# An antibody Fv against a Devosia plasmid stabilization protein

The surface this antibody covered was a helical face of a Devosia plasmid stabilization protein, where a hydrophobic patch lay beside a run of charged side chains.

Target sequence, possibly a single domain: MPLKIKRLPLARADRLDIWLHIAADNISAADRLTDRLDEIVHRLSEFPEAGPSRPELGAGIRLYPVDNFLIFYRVAGDAIEIVRILHAARDITPDLLSD

Starting Fv: VH: DVQLQESGPSLVKPSQTLSLTCSVTGDLLTLPYVSWIRKFPGNRLEYMGYVTYNGNTSYNPSLKSRISITRDTSKNQYYLDLNSVTTEDTATYYCANLSRGYWGQGTLVTVSA VL: DIVLTQSPATLSVTPGNSVSLSCRASQSVKDDLHWYQQKSHESPRLLIKYASTLQSGIPSRFSGSGSGTDFTLSINSVETEDFGMYFCQQSSNKPFTFGGGTKLEIK

A model of the two together, with the target as the first chain:
Amino acid sequence: MPLKIKRLPLARADRLDIWLHIAADNISAADRLTDRLDEIVHRLSEFPEAGPSRPELGAGIRLYPVDNFLIFYRVAGDAIEIVRILHAARDITPDLLSD
Amino acid sequence: DVQLQESGPSLVKPSQTLSLTCSVTGDLLTLPYVSWIRKFPGNRLEYMGYVTYNGNTSYNPSLKSRISITRDTSKNQYYLDLNSVTTEDTATYYCANLSRGYWGQGTLVTVSA
Amino acid sequence: DIVLTQSPATLSVTPGNSVSLSCRASQSVKDDLHWYQQKSHESPRLLIKYASTLQSGIPSRFSGSGSGTDFTLSINSVETEDFGMYFCQQSSNKPFTFGGGTKLEIK
Repeated sequence: MPLKIKRLPLARADRLDIWLHIAADNISAADRLTDRLDEIVHRLSEFPEAGPSRPELGAGIRLYPVDNFLIFYRVAGDAIEIVRILHAARDITPDLLSD
Repeated sequence: DVQLQESGPSLVKPSQTLSLTCSVTGDLLTLPYVSWIRKFPGNRLEYMGYVTYNGNTSYNPSLKSRISITRDTSKNQYYLDLNSVTTEDTATYYCANLSRGYWGQGTLVTVSA
Repeated sequence: DIVLTQSPATLSVTPGNSVSLSCRASQSVKDDLHWYQQKSHESPRLLIKYASTLQSGIPSRFSGSGSGTDFTLSINSVETEDFGMYFCQQSSNKPFTFGGGTKLEIK
């Protein structure tokens, strides 16, 4: 049975920001990317250990790449928590992943 | 989930401005833009335009001098203004997010003297 | 504007039989072609997006195929709840456009 999906506030804002940035030039491309992000999140709810562990970024933190973006997530009880969705070129530190 | 609902007058006189409101309930961060679509008598659908969460707009060129789509995120509302209406603007008007498949119930607006 | 031509205008079918609905674009829309159902006095319901991706909650008897200019919506074993209007819609080029629709009715 898939885990419940909880999108933390910063992850929801990240998703919107990604859409807005791409949609400035191409709204269909923005929709395709966010649909793909949503699809990957659903797959992670079924296979939560698919992304490599990154304990240096926080307890239980895993990441999963999608195009030029990284989904940062962890398992919390019966849920998968989507913590952040950040561009892969960003300088990723534990502070960016703090709740 | 997200729900959309249109409101506004059902009857507008020619040459006036048609003004509609789309009220949104649910998580606005999952709704990056709202579109307005209308359905004419005879089942023809026309995409009118959209406004993004951060206020960028795109309008169908056939309407561009008459249409304005705006929003107020503090009220979770999106607005359609269509100026200088004629009887040919009689239609059912929908607000929607097409990529998520969210549509309001639609509101019939009749333009008649 | 990209014109979407749907055929046939009306399709009569006995429940239990399968049907295919056609949508042809005046120029390539790649796979940015979506299918909607609209029953009387209801809002459109998204069935298929990006030519072939079934929307969550839509029965698996619906499927979509095609790319470029020729697209097909297929309904395997039509049920009485499937009768109504079907529209294709493209999002490849602005302004976005809809087809003229196909009415699916009981034979």

Every structure and binding outcome here came from prediction, and nothing was measured. Antibody residues carry HC or LC, for heavy or light chain, and unprefixed residues belong to the target. Numbering runs sequentially along each chain.

At the start, the heavy chain covered Leu16, Trp19, Leu20 and Ile27. Around that patch, HC Asp27 paired with Arg12, LC Asp32 with Arg32, and LC Lys49 with Asp35. Each trial was built on, and compared with, the best design so far, which we call the reference.

## 1. HC Y33P

We began in CDR-H1 with HC Y33P, and computed binding fell sharply. The tyrosine had rested against Trp19 and Ile27 and hydrogen-bonded to Asp31. With proline, the complex could not be placed reliably, perhaps because a second consecutive proline distorted the backbone.

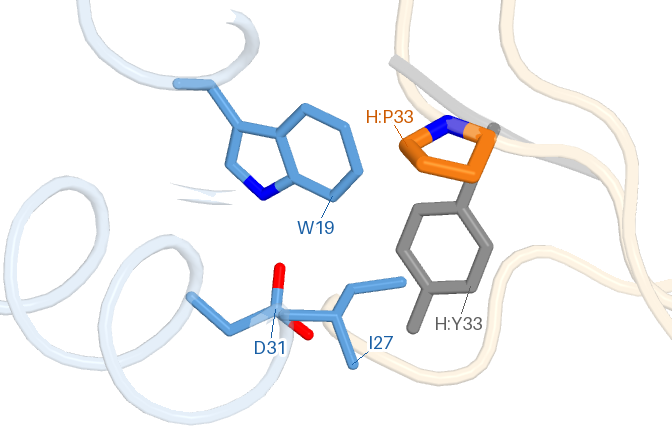
HC Y33P laid onto the earlier pose near Trp19, Ile27 and Asp31, with the old side chain gray, the new one orange and target residues blue. The close-ups each come from a single predicted structure, whose polar contacts are dashed; the description keeps to bonds found in a majority of the models.

## 2. HC P32I, N54Y and R100W

Changing all three heavy loops, with HC P32I, N54Y and R100W, lowered computed binding. The isoleucine kept Trp19 and added Arg15, Leu16 and Thr34. The tyrosine traded Leu20 for Leu16 and a hydrogen bond to Asp17, while the tryptophan only grazed Arg15 and Asp38. HC Ser99 lost Asp31. Broader contact did not ensure a better result.

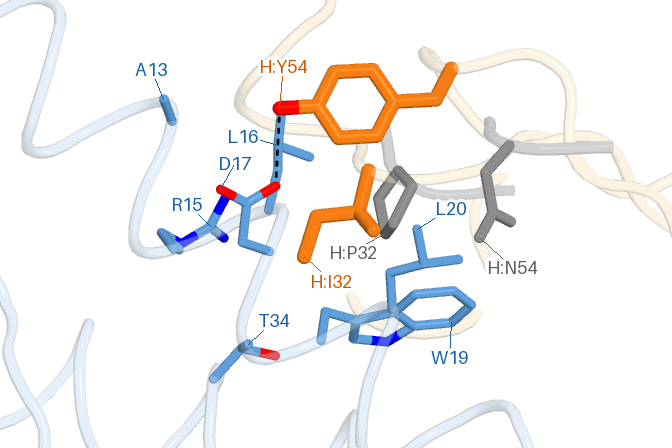
HC P32I and N54Y among Ala13, Arg15, Leu16, Asp17, Trp19, Leu20 and Thr34.

## 3. HC S99E with LC D31G and Y50E

Computed binding also went down with HC S99E plus LC D31G and Y50E. LC Glu50 formed a salt bridge with Arg32 but lacked the tyrosine's hydrogen bond to Asp35, and LC Gly31 gave up a faint Arg32 contact. In CDR-H3, HC Glu99 bonded to Ser28 but put negative charge beside Asp31, the serine's former partner. Repulsion may have contributed.

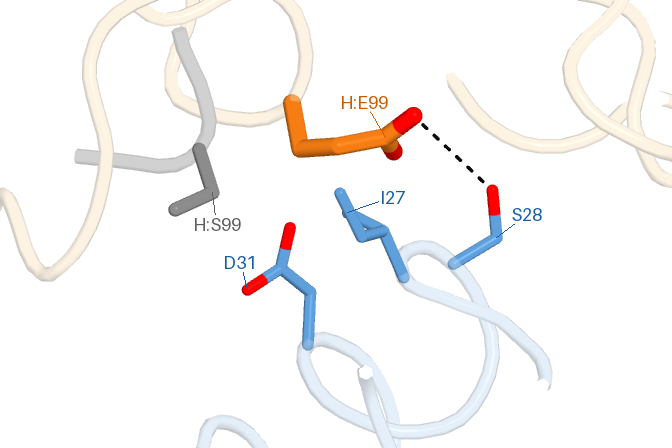
HC S99E beside Ile27, Ser28 and Asp31.

## 4. HC Y33L

With HC Y33L alone, computed binding went up. Leucine stayed against Trp19 while giving up Ile27 and the hydrogen bond to Asp31, so those two contacts were evidently dispensable. A smaller hydrophobic side chain may have fitted the indole more comfortably. This design became the reference.

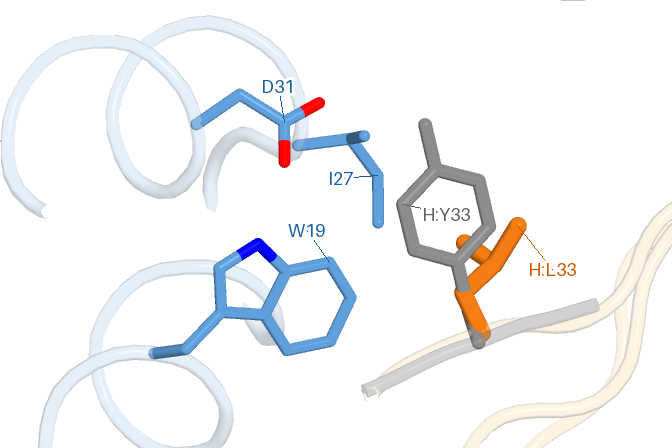
HC Y33L with Trp19, Ile27 and Asp31.

## 5. HC T30D, P32D and Y50V

Next came HC T30D, P32D and Y50V, and computed binding dropped steeply. The original residues had, respectively, brushed Arg15, lain against Trp19 and covered Ile27. No dependable pose emerged for the variant. Burying a carboxylate against Trp19 could have been costly, as could shrinking the cover over Ile27.

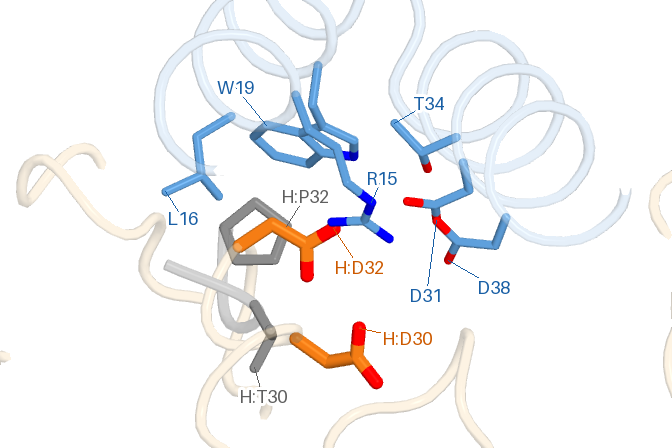
HC P32D and T30D near Arg15, Leu16, Trp19, Asp31, Thr34 and Asp38.

## 6. HC T30S with LC T53K and Q55M

Combining HC T30S with LC T53K and Q55M raised computed binding. In CDR-L2, the lysine reached Glu39 to form a salt bridge, where threonine had made no lasting contact. Neither the serine nor the methionine engaged the target. Elsewhere, HC Tyr53 gained Leu20 and HC Ser99 lost its hydrogen bond to Asp31. The new charge pair was a plausible cause, though never tested alone. All three changes entered the reference.

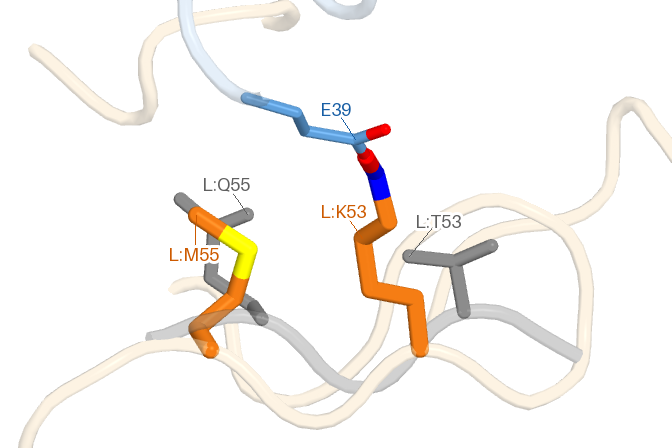
LC T53K and Q55M, shown with Glu39.

## 7. HC Y53H

HC Y53H left computed binding about level. In CDR-H2, histidine lay against Leu16 and Leu20 just as tyrosine had, suggesting that either flat ring could cover them. The reference kept its tyrosine.

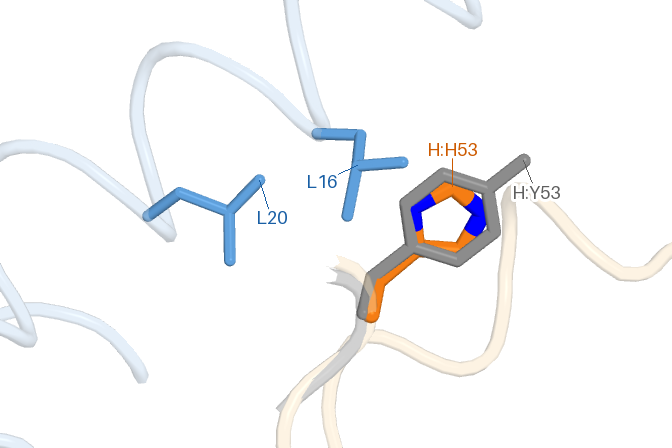
HC Y53H against Leu16 and Leu20.

## 8. HC P32V and R100D with LC F96I

HC P32V and R100D, together with LC F96I, brought a large fall in computed binding. The valine kept Trp19 and added Leu16, while LC Ile96 lost a marginal Ile27 contact in CDR-L3. In the reference, HC Arg100 sat near Arg15 but also formed a salt bridge with Asp38. Aspartate removed that bridge and faced Asp35, a likely source of repulsion.

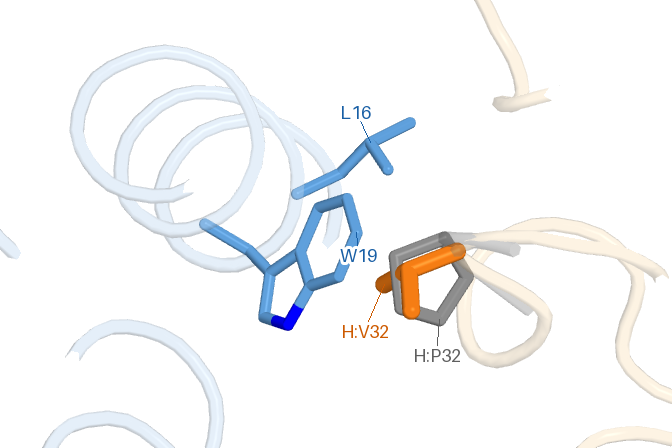
HC P32V next to Leu16 and Trp19.

## 9. HC Y50F and T52I with LC Y50H

Computed binding went far down with HC Y50F and T52I plus LC Y50H. The heavy-chain replacements still met Ile27 and Trp19, respectively, and LC His50 stayed against Arg32 without the hydrogen bond to Asp35. Two hydroxyls had gone from CDR-H2, but the modest contact changes did not explain so large a loss.

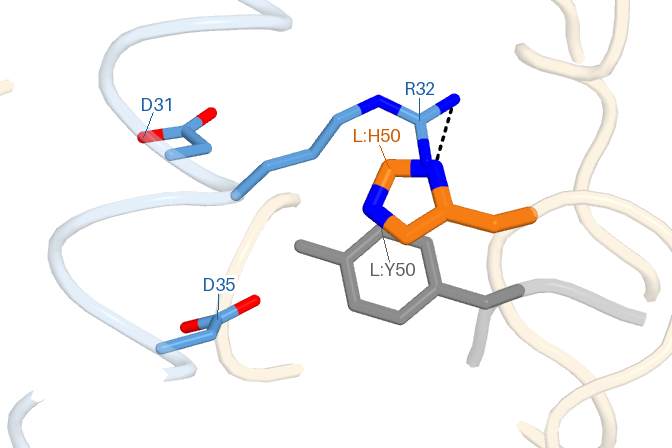
LC Y50H with Asp31, Arg32 and Asp35.

## 10. HC T52I and R100F with LC K49R

When HC T52I and R100F accompanied LC K49R, computed binding fell heavily. The framework arginine preserved the salt bridge to Asp35. However, HC Phe100 could not pair with Asp38, and HC Ile52 only skimmed Trp19 and Leu20, where threonine had sat against Trp19. HC Asn54 also left Leu20. Both the charged edge and the hydrophobic patch seemed to suffer.

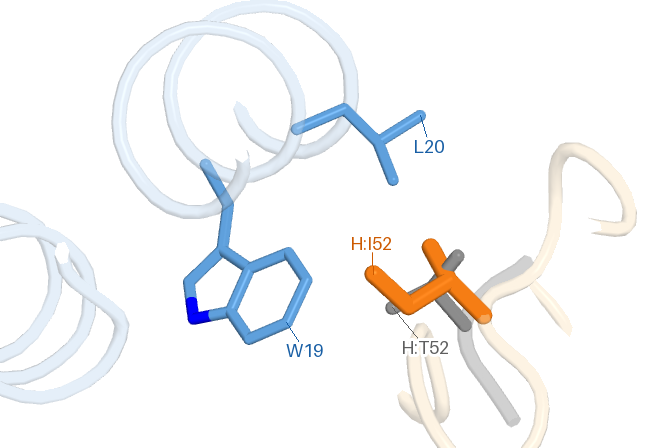
HC T52I near Trp19 and Leu20.

## 11. HC Y50D with LC Y50H and F96V

HC Y50D with LC Y50H and F96V reduced computed binding. HC Asp50 and LC Val96 both lost touch with Ile27, and LC His50 again kept Arg32 but not Asp35. Replacing two aromatic rings with short side chains probably left Ile27 poorly covered.

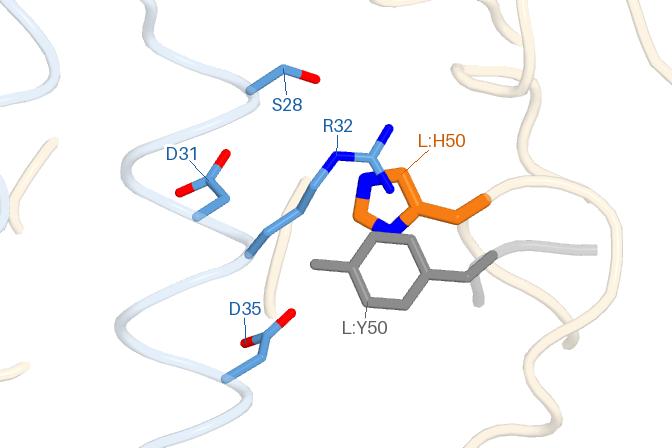
LC Y50H amid Ser28, Asp31, Arg32 and Asp35.

## 12. HC D27E and R100S with LC Y50H

For HC D27E and R100S with LC Y50H, computed binding declined. Despite keeping the charge, HC Glu27 lost the salt bridge to Arg12, suggesting that side-chain length mattered. HC Ser100 lost the Asp38 bridge, and LC His50 lacked the Asp35 bond. Any of these could have contributed.

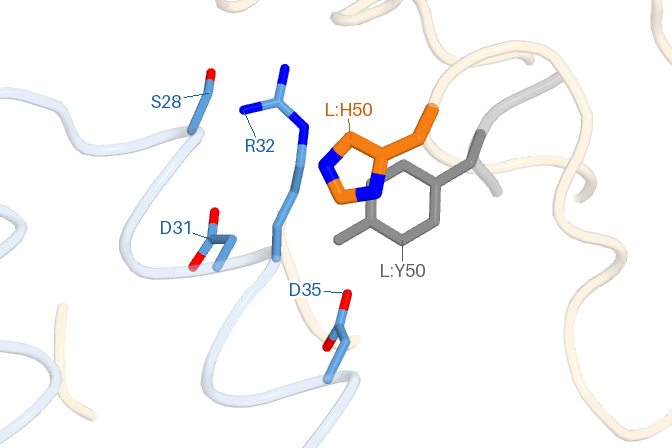
LC Y50H alongside Ser28, Asp31, Arg32 and Asp35.

## 13. HC unchanged, LC D31N

LC D31N, in CDR-L1, made little difference to computed binding. Asparagine hydrogen-bonded to Arg32, which aspartate had scarcely reached. Meanwhile, Ser28 lost its bond to LC Asp32 and gained one involving LC Ser91. These exchanges may have balanced out, and the reference stood.

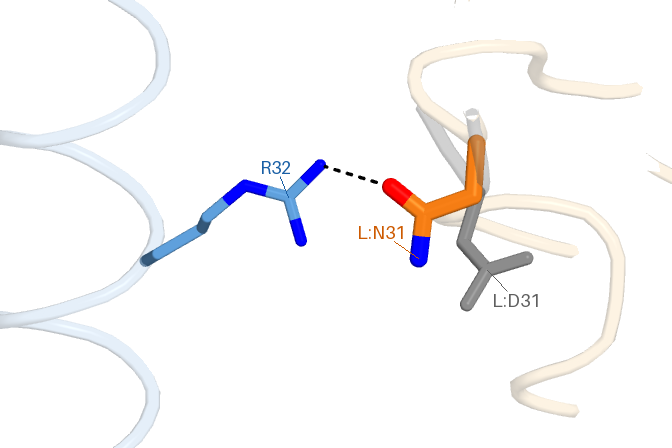
LC D31N beside Arg32.

## 14. HC R100E

On its own, HC R100E sent computed binding down. Glutamate replaced the Asp38 salt bridge with negative charge near both Asp35 and Asp38. HC Thr52 also lost Trp19, and LC Tyr50 switched its hydrogen bond from Asp35 to Asp31. This isolated change suggested that the acidic neighbors mattered more here than nearby Arg15.

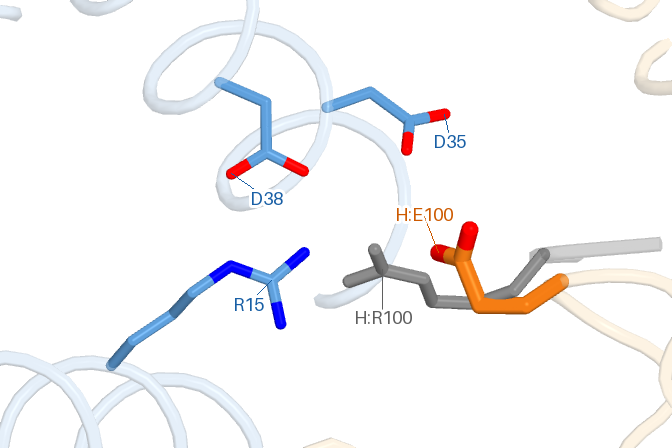
HC R100E among Arg15, Asp35 and Asp38.

## 15. HC D27N, P32Y and Y53T

The combination of HC D27N, P32Y and Y53T gave lower computed binding. The new tyrosine kept Trp19, added Leu16 and hydrogen-bonded to Arg15. But the neutral asparagine lost the Arg12 salt bridge, and the short threonine hardly reached Leu16 and Leu20. Those losses may have outweighed the added contacts.

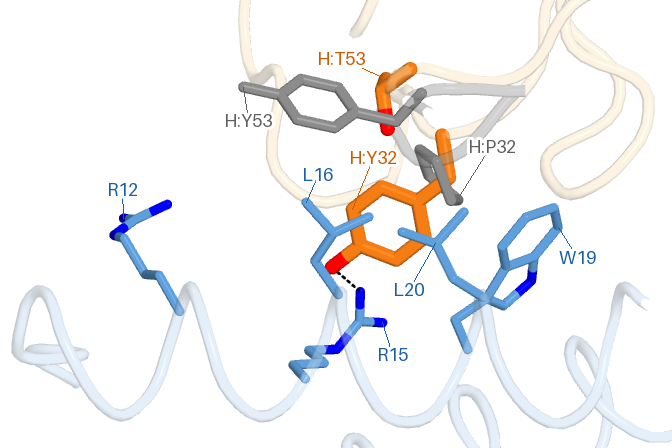
HC P32Y and Y53T with Arg12, Arg15, Leu16, Trp19 and Leu20.

## 16. HC N54D

Computed binding held steady with HC N54D. Aspartate met Leu20 as the similarly shaped asparagine had, perhaps because its charge could remain exposed to water. The reference was unchanged.

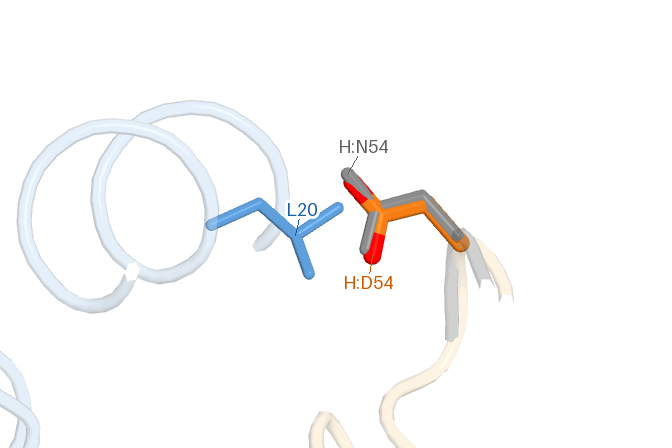
HC N54D against Leu20.

## 17. HC S99R

After HC S99R, computed binding was much the same. Like serine, arginine rested against Asp31, forming no salt bridge despite the opposite charges. LC Tyr50 lost its hydrogen bond to Asp35 with no clear net cost. The reference kept its serine.

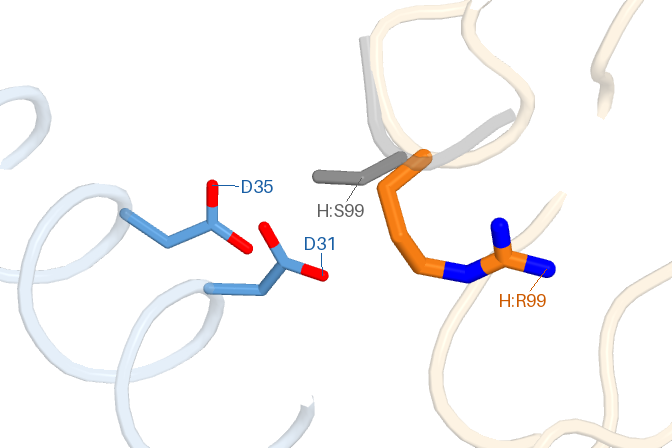
HC S99R near Asp31 and Asp35.

## 18. HC Y53R and S99D with LC S91H

With HC Y53R and S99D plus LC S91H, computed binding plunged. LC His91 improved on serine's faint contact with Ser28 and bonded to Asp31. However, HC Arg53 largely uncovered Leu16 and Leu20, and HC Asp99 placed negative charge near Asp31 and Asp35. Lost packing and repulsion were both plausible causes.

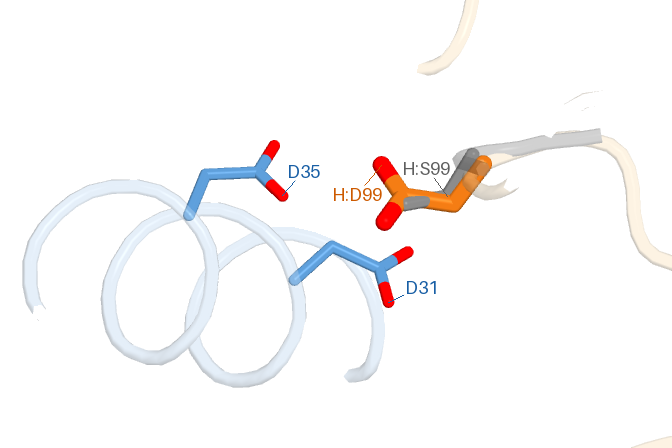
HC S99D beside Asp31 and Asp35.

## What this target wants from a binder

The best design came from trial 6 and carried HC T30S and Y33L with LC T53K and Q55M. Its computed binding was far above that of the start, and its interface was predicted with confidence.

Final Fv: VH: DVQLQESGPSLVKPSQTLSLTCSVTGDLLSLPLVSWIRKFPGNRLEYMGYVTYNGNTSYNPSLKSRISITRDTSKNQYYLDLNSVTTEDTATYYCANLSRGYWGQGTLVTVSA VL: DIVLTQSPATLSVTPGNSVSLSCRASQSVKDDLHWYQQKSHESPRLLIKYASKLMSGIPSRFSGSGSGTDFTLSINSVETEDFGMYFCQQSSNKPFTFGGGTKLEIK

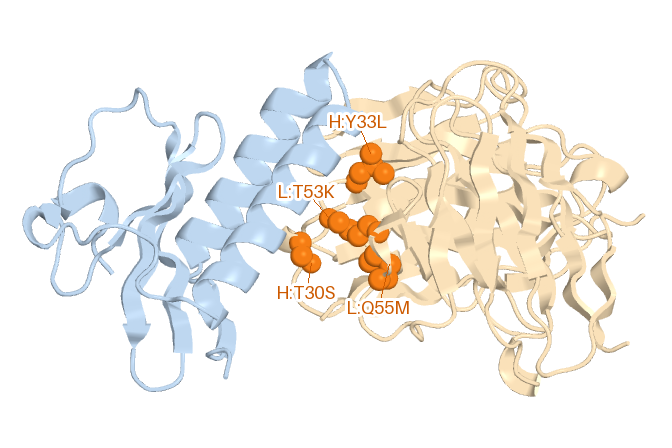
The whole final complex, with the target pale blue, the binder pale orange and side chains that differ from the start as orange spheres.

On the hydrophobic patch, the predictions favored compact side chains around Trp19: HC Pro32, Thr52 and especially Leu33. Rings covered the rest, with HC Tyr50 on Ile27 and HC Tyr53, or histidine, on Leu16 and Leu20. HC position 54 accepted asparagine or aspartate.

Around that patch, they favored complementary charge. HC Asp27 and LC Asp32 met Arg12 and Arg32, with LC Tyr50 also lying against Arg32. LC Lys49, HC Arg100 and LC Lys53 met the acidic run of Asp35, Asp38 and Glu39.

The clearest things to avoid, each tested alone, were proline at HC position 33 and glutamate at HC position 100. From combined changes, the predictions more tentatively argued against acids at HC position 99, isoleucine at HC position 52, replacing LC Tyr50, losing the Arg12 salt bridge, and uncovering Ile27 or the two leucines.